Side-chain replacements in a nanobody against a ComGF family competence protein

The target was a ComGF family competence protein from an unclassified Virgibacillus, possibly just one domain of it.

Target sequence: MLKSISNQSDIHELSIQQFFQHLRNEVMQATDIRIVANKLLLESNGATVSFELYQELIRRQVNGLGHEIYVRGVKDFSLAPLSYGFQIIITSTEGDTFEKDIILYE

Starting nanobody (VHH), numbered sequentially along the chain: EVQLQESGGGLVQAGGSLRLSCAASGSISILSVMGWYRQAPGKQREVVAVIDSAGSTNYVDSVKGRFTISRDNAKNTVYLQMNSLKPEDTAVYYCNVKNGFRNPKDEWGKGTLVTVSS

The predicted pose of the binder on its target:
């Protein structure tokens, strides 16, 4: 039974958690991962997949093409290396902050 | 492909200092480990110091307190500050990157000679 969504902050959290899950799945299939100019770049099946902040949206592109939107209402999309993976921090336009550590090995 | 360019080697008196630099060209993985290795005449190449993308370091015991590894991710450059140099530190110093996280590949520089005279 789905929980009722009662305000915009709940909607942002749900969409951001769905994005984290989709991203984790793509990361686990990638052959390499880079952070360049605050874009997350994934090498997959001979193509470069990117996730970036664009006009308050997190969008996905393939080889620099396309406009696939994953999250709306984003003020900041921050990426930092960790010894075991990397951390994502998303700040919504409402000021809420969401973070996820993506573990790549060990 | 990644290419590594070392600089900063040379001849120095015991007790002196040198700073080695190594710039990497090409694509560097988020989980890359960069480091310095050395090979003295007649000896096996040994690790000196390593540093990951998050700045975590490890050193061989013989250089702890004397050598400092650092890394500039924006420039894809690793540095080795070598202080209180001893004749035993004389070797060819090699820059290394372990690039990739699924199937990491060792990439090596050509090496730079460090000679420490008494």
């Amino acid at each position: 039974m789905l929980k009722s969504i009662s305000n915009q902050s709940d909607i942002h959290e749900l969409s951001i958690q769905q994005f984290f899950q989709h991203l984790r799945n793509e990361v686990m299939q990638a052959t390499d991962i880079r952070i360049v100019a605050n874009k997350l770049l994934l090498e997959s099946n001979g193509a470069t997949v990117s996730f970036e902040l664009y006009q308050e949206l997190i969008r996905r592109q393939v080889n620099g093409l396309g406009h696939e939107i994953y999250v709306r209402g984003v003020k900041d999309f921050s990426l930092a290396p960790l010894s075991y993976g990397f951390q994502i921090i998303i700040t919504s336009t409402e000021g809420d902050t969401f973070e996820k550590d993506i573990i790549l090995y060990e | 492909e990644v290419q590594l360019q070392e600089s900063g080697g040379g001849l120095v008196q015991a007790g002196g200092s040198l700073r080695l630099s190594c710039a990497a060209s090409g694509s560097i993985s988020i989980l890359s480990v960069m480091g310095w290795y050395r090979q003295a005449p007649g000896k096996q190449r040994e690790v000196v110091a390593v540093i990951d993308s998050a700045g975590s370091t490890n050193y061989v015991d013989s250089v702890k307190g004397r050598f400092t590894i650092s890394r500039d991710n924006a420039k894809n450059t690793v540095y080795l500050q070598m202080n209180s140099l001893k004749p035993e530190d004389t070797a060819v110093y090699y820059c290394n990157v372990k690039n990739g996280f699924r199937n990491p590949k060792d990439e090596w520089g050509k090496g730079t000679l460090v000679t420490v005279s008494s």

All structures and all shifts in binding described here were computed, and none was checked by experiment.

The first mutant was S29R, in the nanobody's CDR1, where the serine hydrogen-bonded to target D32. It came out behind in the prediction, so the starting design remained the reference. No reliable bound arrangement emerged for it. Arginine beside an aspartate looks attractive on paper, but it may have been too long for this spot, or too near the target's own R34.

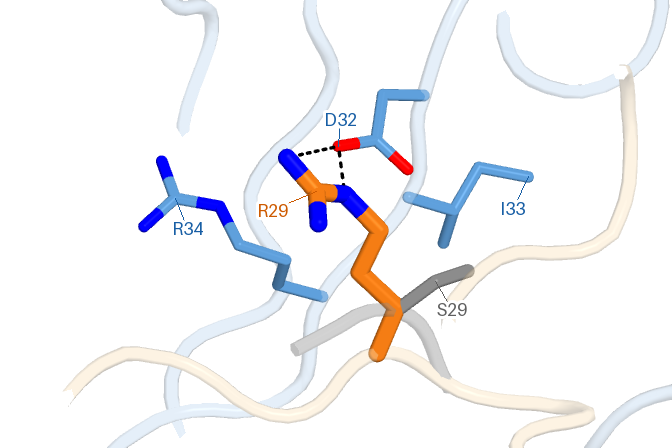
S29R with target D32, I33 and R34, showing the old side chain in gray, the new one in orange and the target in blue. Throughout, dashed lines are the polar contacts of just the one model drawn; the text follows the consensus of the predictions, so the two can differ.

I28L changed the neighboring CDR1 residue, an isoleucine that only grazed target R34. The modelled interface improved, and this mutant became the reference. Leucine made the same marginal contact, so the contacts did not explain the gain. Moving the branch point away from the backbone may have suited the shape of the loop.

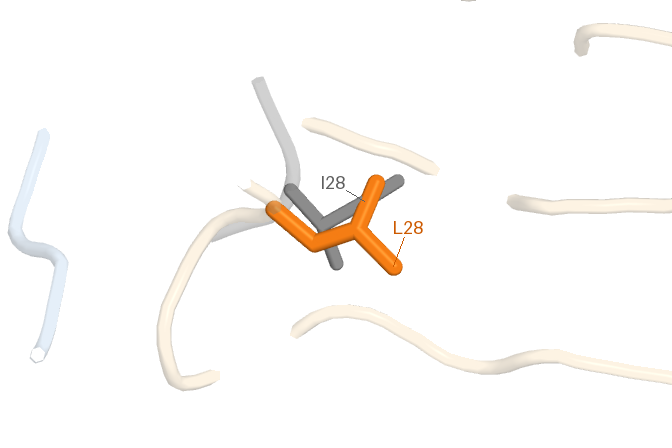
I28L, with no target residue near enough to be drawn.

In CDR2, S53T replaced a serine that rested against target P81. The prediction was essentially unchanged, and the serine stayed. Threonine lay against the same proline, and its extra methyl group apparently neither helped nor got in the way.

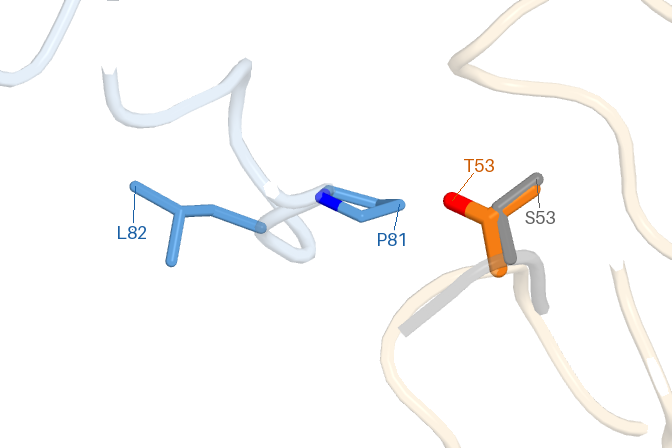
S53T next to target P81 and L82.

R102F removed a CDR3 arginine that hydrogen-bonded to the backbone of target M28 and A30. This mutant came out far behind in the prediction and could not be placed on the target with confidence. A phenyl ring has neither a charge nor a hydrogen-bond donor, so it was probably a poor partner for exposed backbone carbonyls.

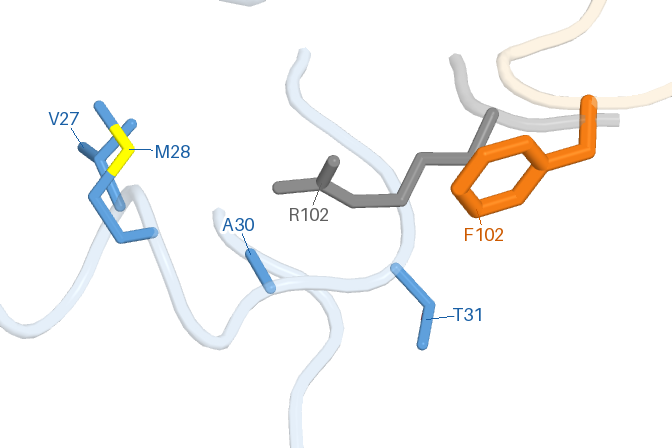
R102F with target V27, M28, A30 and T31.

S29G took away the side chain that hydrogen-bonded to target D32. The modelled interface held about level, and the reference was kept. Glycine only brushed target D32, I33 and R34, while nanobody I30 picked up packing against target R34 and L104 and lost it against P81. Either the serine's hydrogen bond was worth little, or the repacking made up for it.

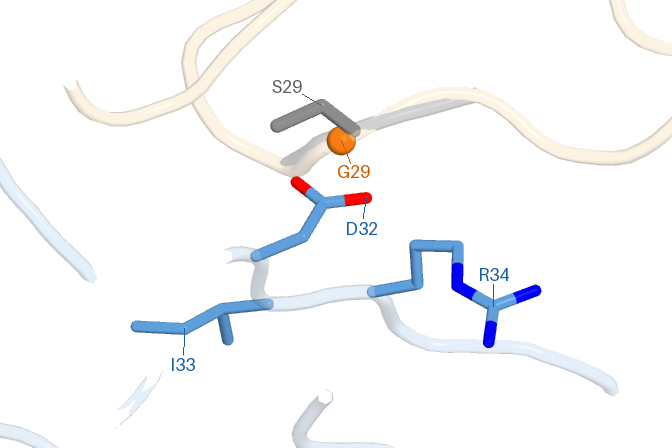
S29G beside target D32, I33 and R34.

K98R altered a CDR3 lysine that had no persistent contact with the target. It came out ahead in the prediction, making I28L + K98R the reference. The arginine had no lasting contact either, and the charge was the same. An indirect effect, such as better support for CDR3, was possible, but nothing at the interface accounted for the result.

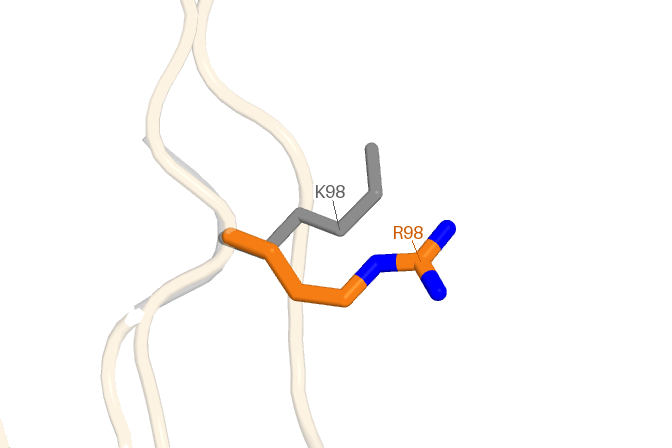
K98R, which has no target residue within drawing distance.

S29D put a carboxylate in place of the hydroxyl that bonded to target D32. The modelled interface deteriorated, and the replacement was dropped. The new aspartate sat close to D32, negative against negative, which was the likely problem. Nanobody S27 gained packing against target R34, but nanobody F101 lost a backbone hydrogen bond to D32.

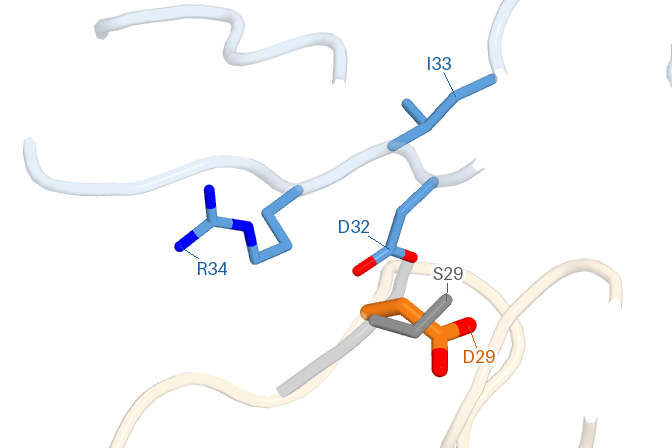
S29D with target D32, I33 and R34.

Next came R102L. In the reference, this arginine bonded to the backbone of target M28 and A30 and also lay against T31. The mutant fell behind in the prediction. Leucine preserved the packing on T31 but could not make the side-chain hydrogen bonds, and the backbone bond from nanobody F101 to target D32 disappeared too. Nonpolar contact alone seemed insufficient here.

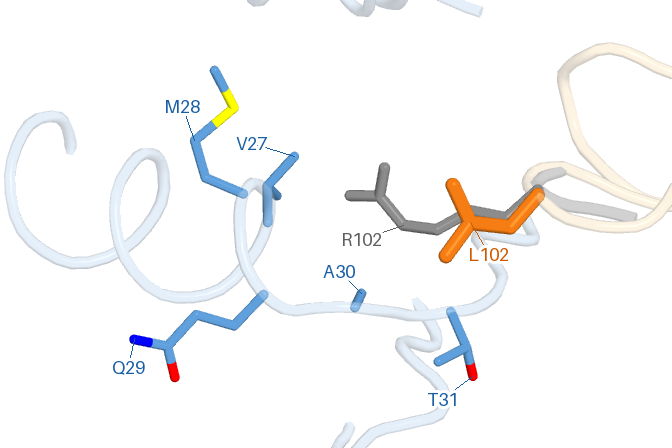
R102L along the target stretch from V27 to T31.

L28V shortened the CDR1 leucine, which had only a glancing contact with target R34. The modelled interface deteriorated sharply. Valine grazed R34 just as leucine had, leaving no visible cause at the interface. Like the original isoleucine, valine branches next to the backbone, and it is also smaller, so it may have supported the loop less well than either.

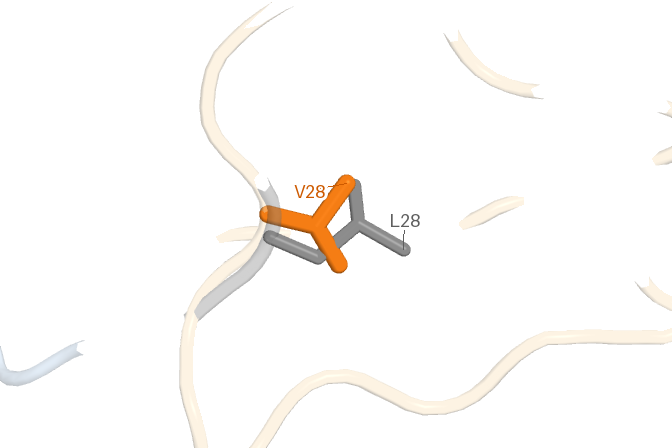
L28V, shown without target residues because none lies close enough.

With S56N, the change was to a CDR2 serine at the very edge of contact with target S83. It came out behind in the prediction and was not kept. The asparagine did form a hydrogen bond to S83, so the contacts alone would have suggested a gain. An exposed hydrogen bond often fails to repay the cost of displacing water and fixing a side chain, which may have been the case here.

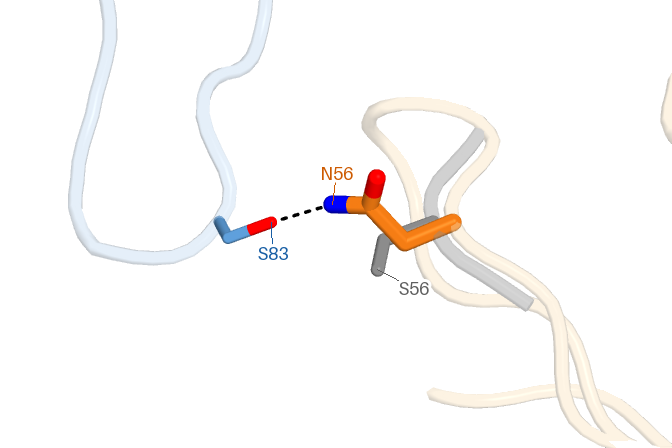
S56N and target S83.

I30Y replaced a heavily engaged CDR1 residue. The isoleucine made a backbone-to-backbone hydrogen bond with target I33 and packed against I33, I35, P81 and F86. The mutant landed far behind in the prediction, with no dependable model of the complex. Tyrosine was probably too large for this hydrophobic pocket, and any crowding would also have threatened the backbone pairing.

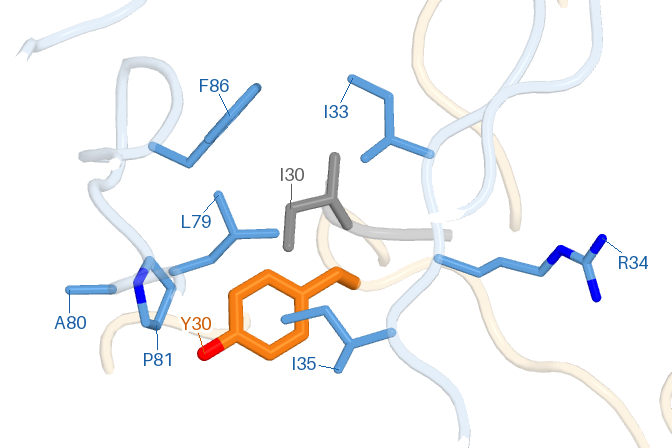
I30Y among target I33, R34, I35, L79, A80, P81 and F86.

One position along, L31I changed a leucine that lay against target Y84 and L104. The modelled interface deteriorated, so the reference stood. Isoleucine touched the same residues, but nanobody F101 lost its backbone hydrogen bond to target D32. Branching close to the backbone may have nudged the neighboring loop, even though size and hydrophobicity were conserved.

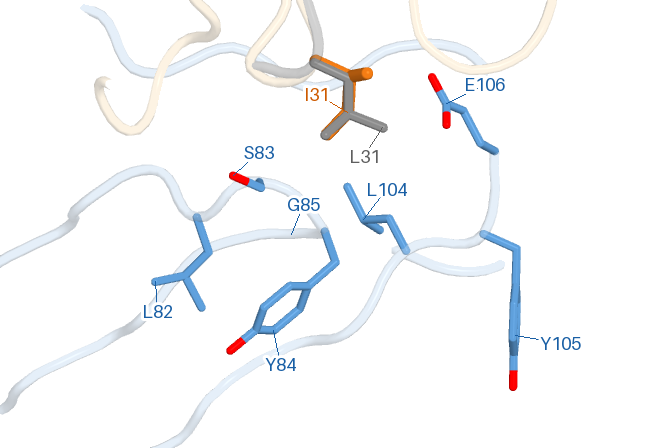
L31I with target L82 to G85 and L104 to E106.

R102Q put a neutral amide where arginine bonded to the backbone of target M28 and A30 and packed against T31. The prediction placed it behind the reference. Glutamine retained the bond to A30 and the packing on T31, but it did not bond to M28, and the backbone bond between nanobody F101 and target D32 was again missing. Polarity alone appeared not to be enough, which pointed to reach, positive charge or both.

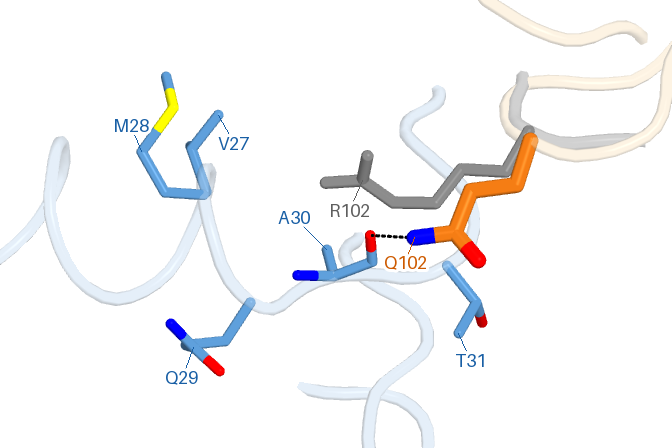
R102Q facing target V27, M28, Q29, A30 and T31.

S29E returned to the serine that hydrogen-bonded to target D32. The modelled interface deteriorated severely, and no trustworthy binding geometry was found. Glutamate presumably combined the repulsion suspected for aspartate with the extra length suspected for arginine. Since glycine had been tolerated, the simplest reading was that this position needed something small and uncharged.

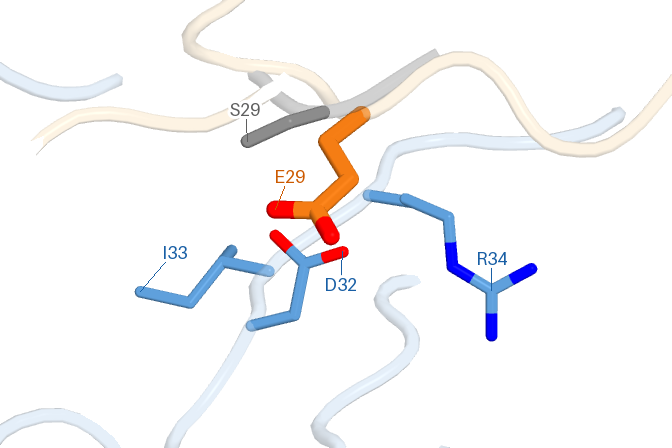
S29E laid onto the earlier design's pose, with target D32, I33 and R34.

S53F introduced an aromatic ring at the CDR2 serine that packed against target P81. It came out about even in the prediction and was not adopted. Phenylalanine also packed on P81, and nanobody A54 gained contact with that proline. With serine, threonine and phenylalanine all faring alike, the position probably had room to spare and little to gain from filling it.

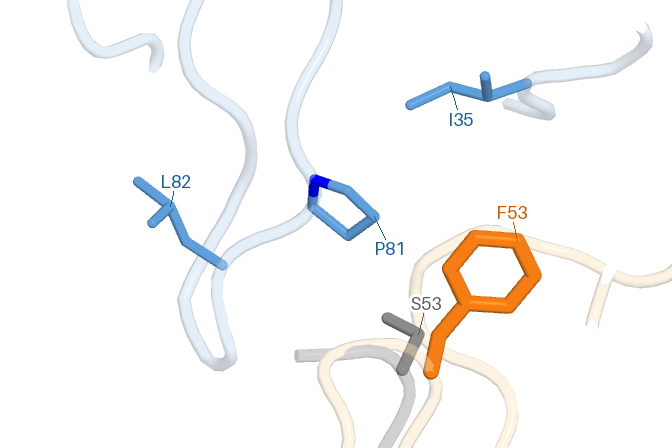
S53F near target I35, P81 and L82.

F101Y added a hydroxyl to the CDR3 phenylalanine, which packed against target T31, D32, I33 and L104 and made a backbone hydrogen bond to D32. The modelled interface neither improved nor deteriorated appreciably, so phenylalanine stayed. Tyrosine kept all of those contacts and added a hydrogen bond to the backbone of target Y105. The ring probably did the useful work, with the new bond roughly offsetting the hydroxyl's lost contact with water.

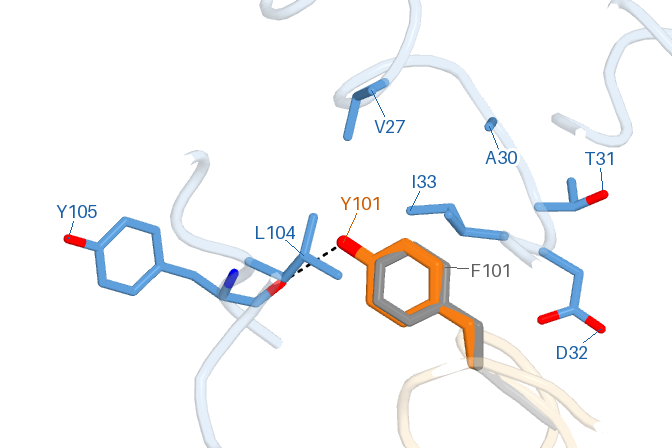
F101Y with target V27, A30 to I33, L104 and Y105.

R102K exchanged one basic residue for another at the position that bonded to the backbone of target M28 and A30 and lay against T31. The mutant drew level in the prediction, and the reference kept its arginine. Lysine reproduced those interactions and added a backbone-to-backbone hydrogen bond with T31. Set beside phenylalanine, leucine and glutamine, this suggested that a long, positively charged donor mattered more than the guanidinium group itself.

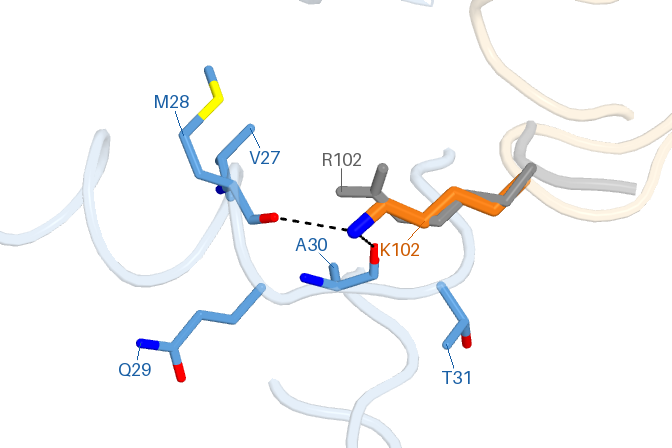
R102K alongside target V27 through T31.

L28Q made a polar residue of the CDR1 leucine that just skimmed target R34. It came out far behind in the prediction, and its placement on the target was uncertain. Position 28 was thus very sensitive despite having almost no contact. One interpretation consistent with isoleucine, leucine, valine and glutamine was that it shaped CDR1 from within and needed a nonpolar side chain of leucine's size and shape.

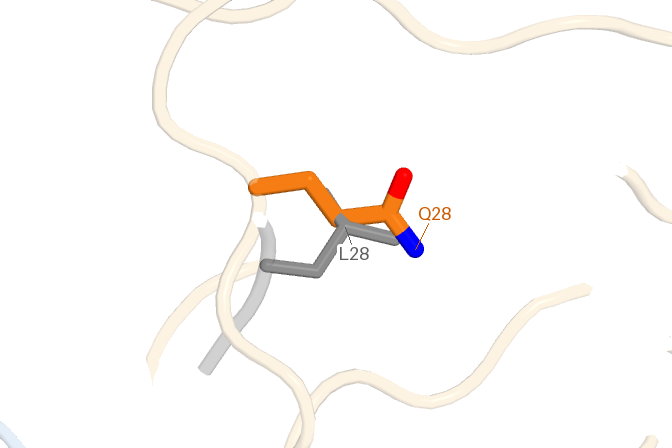
L28Q superposed on the earlier design's pose, with no target residue close enough to show.

L31K placed a charged side chain where the CDR1 leucine packed against target Y84 and L104. The modelled interface improved, and this mutant became the reference. Lysine gave up the contact with Y84, still packed on L104 and hydrogen-bonded to the backbone of target S83. Nanobody R102 also changed partners, leaving the backbone of target M28 and A30 for that of Y105 and E106. Unlike isoleucine, lysine offered an unbranched stem with a donor at its tip, which probably suited this partly polar site. The new bond and the arginine's move came together, so their contributions could not be separated.

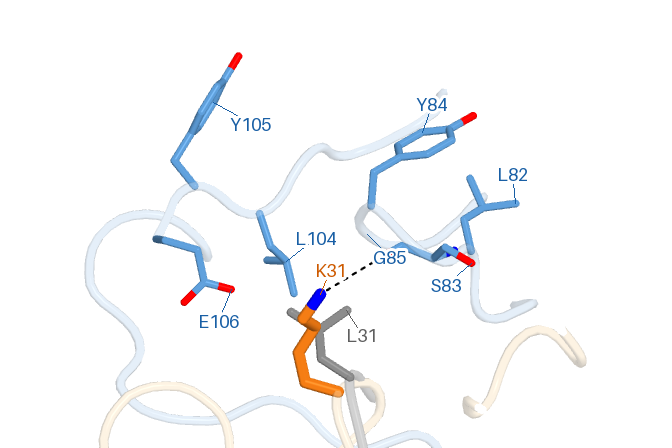
L31K with target L82, S83, Y84, G85, L104, Y105 and E106.

The best design overall was I28L + L31K + K98R. It came out far ahead of the starting nanobody in the prediction, and its interface was modelled with confidence.

Final sequence: EVQLQESGGGLVQAGGSLRLSCAASGSLSIKSVMGWYRQAPGKQREVVAVIDSAGSTNYVDSVKGRFTISRDNAKNTVYLQMNSLKPEDTAVYYCNVRNGFRNPKDEWGKGTLVTVSS

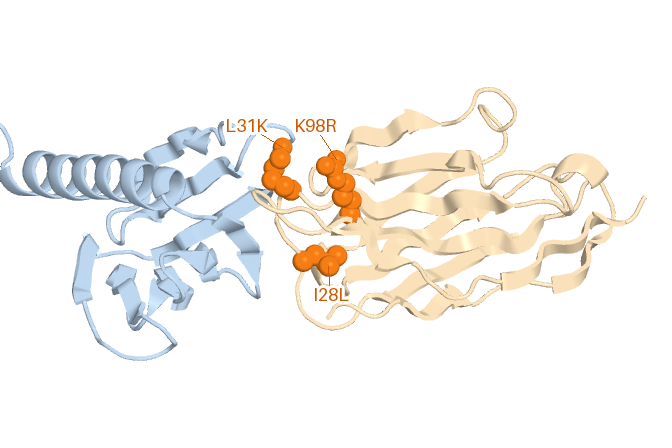
The whole final complex, with the target in pale blue, the nanobody in pale orange and the side chains that differ from the start as orange spheres.

For this target, the predictions favored a binder built around nanobody positions 30, 31, 101 and 102. In the final model, I30 paired its backbone with target I33 and packed against I33, R34, I35, F86 and L104; isoleucine was much preferred to tyrosine there. Position 101 accepted either phenylalanine or tyrosine against target T31, D32, I33 and L104. Positions 31 and 102 did best with long, positively charged side chains able to reach the target's backbone: lysine at 31, and arginine or, in the earlier setting, lysine at 102.

Around that core, the predictions favored a small, uncharged residue at nanobody position 29, facing target D32, and were indifferent among the residues tried at 53. Nanobody S27, D52 and A54 contacted target R34, S83 and L82, respectively, but were never varied. Leucine at 28 and arginine at 98 were preferred despite little or no target contact. The predictions argued against charged residues at 29, valine or glutamine at 28, tyrosine at 30, isoleucine at 31 and neutral residues at 102. They also gave no automatic reward for an extra hydrogen bond, as asparagine at 56 and tyrosine at 101 showed.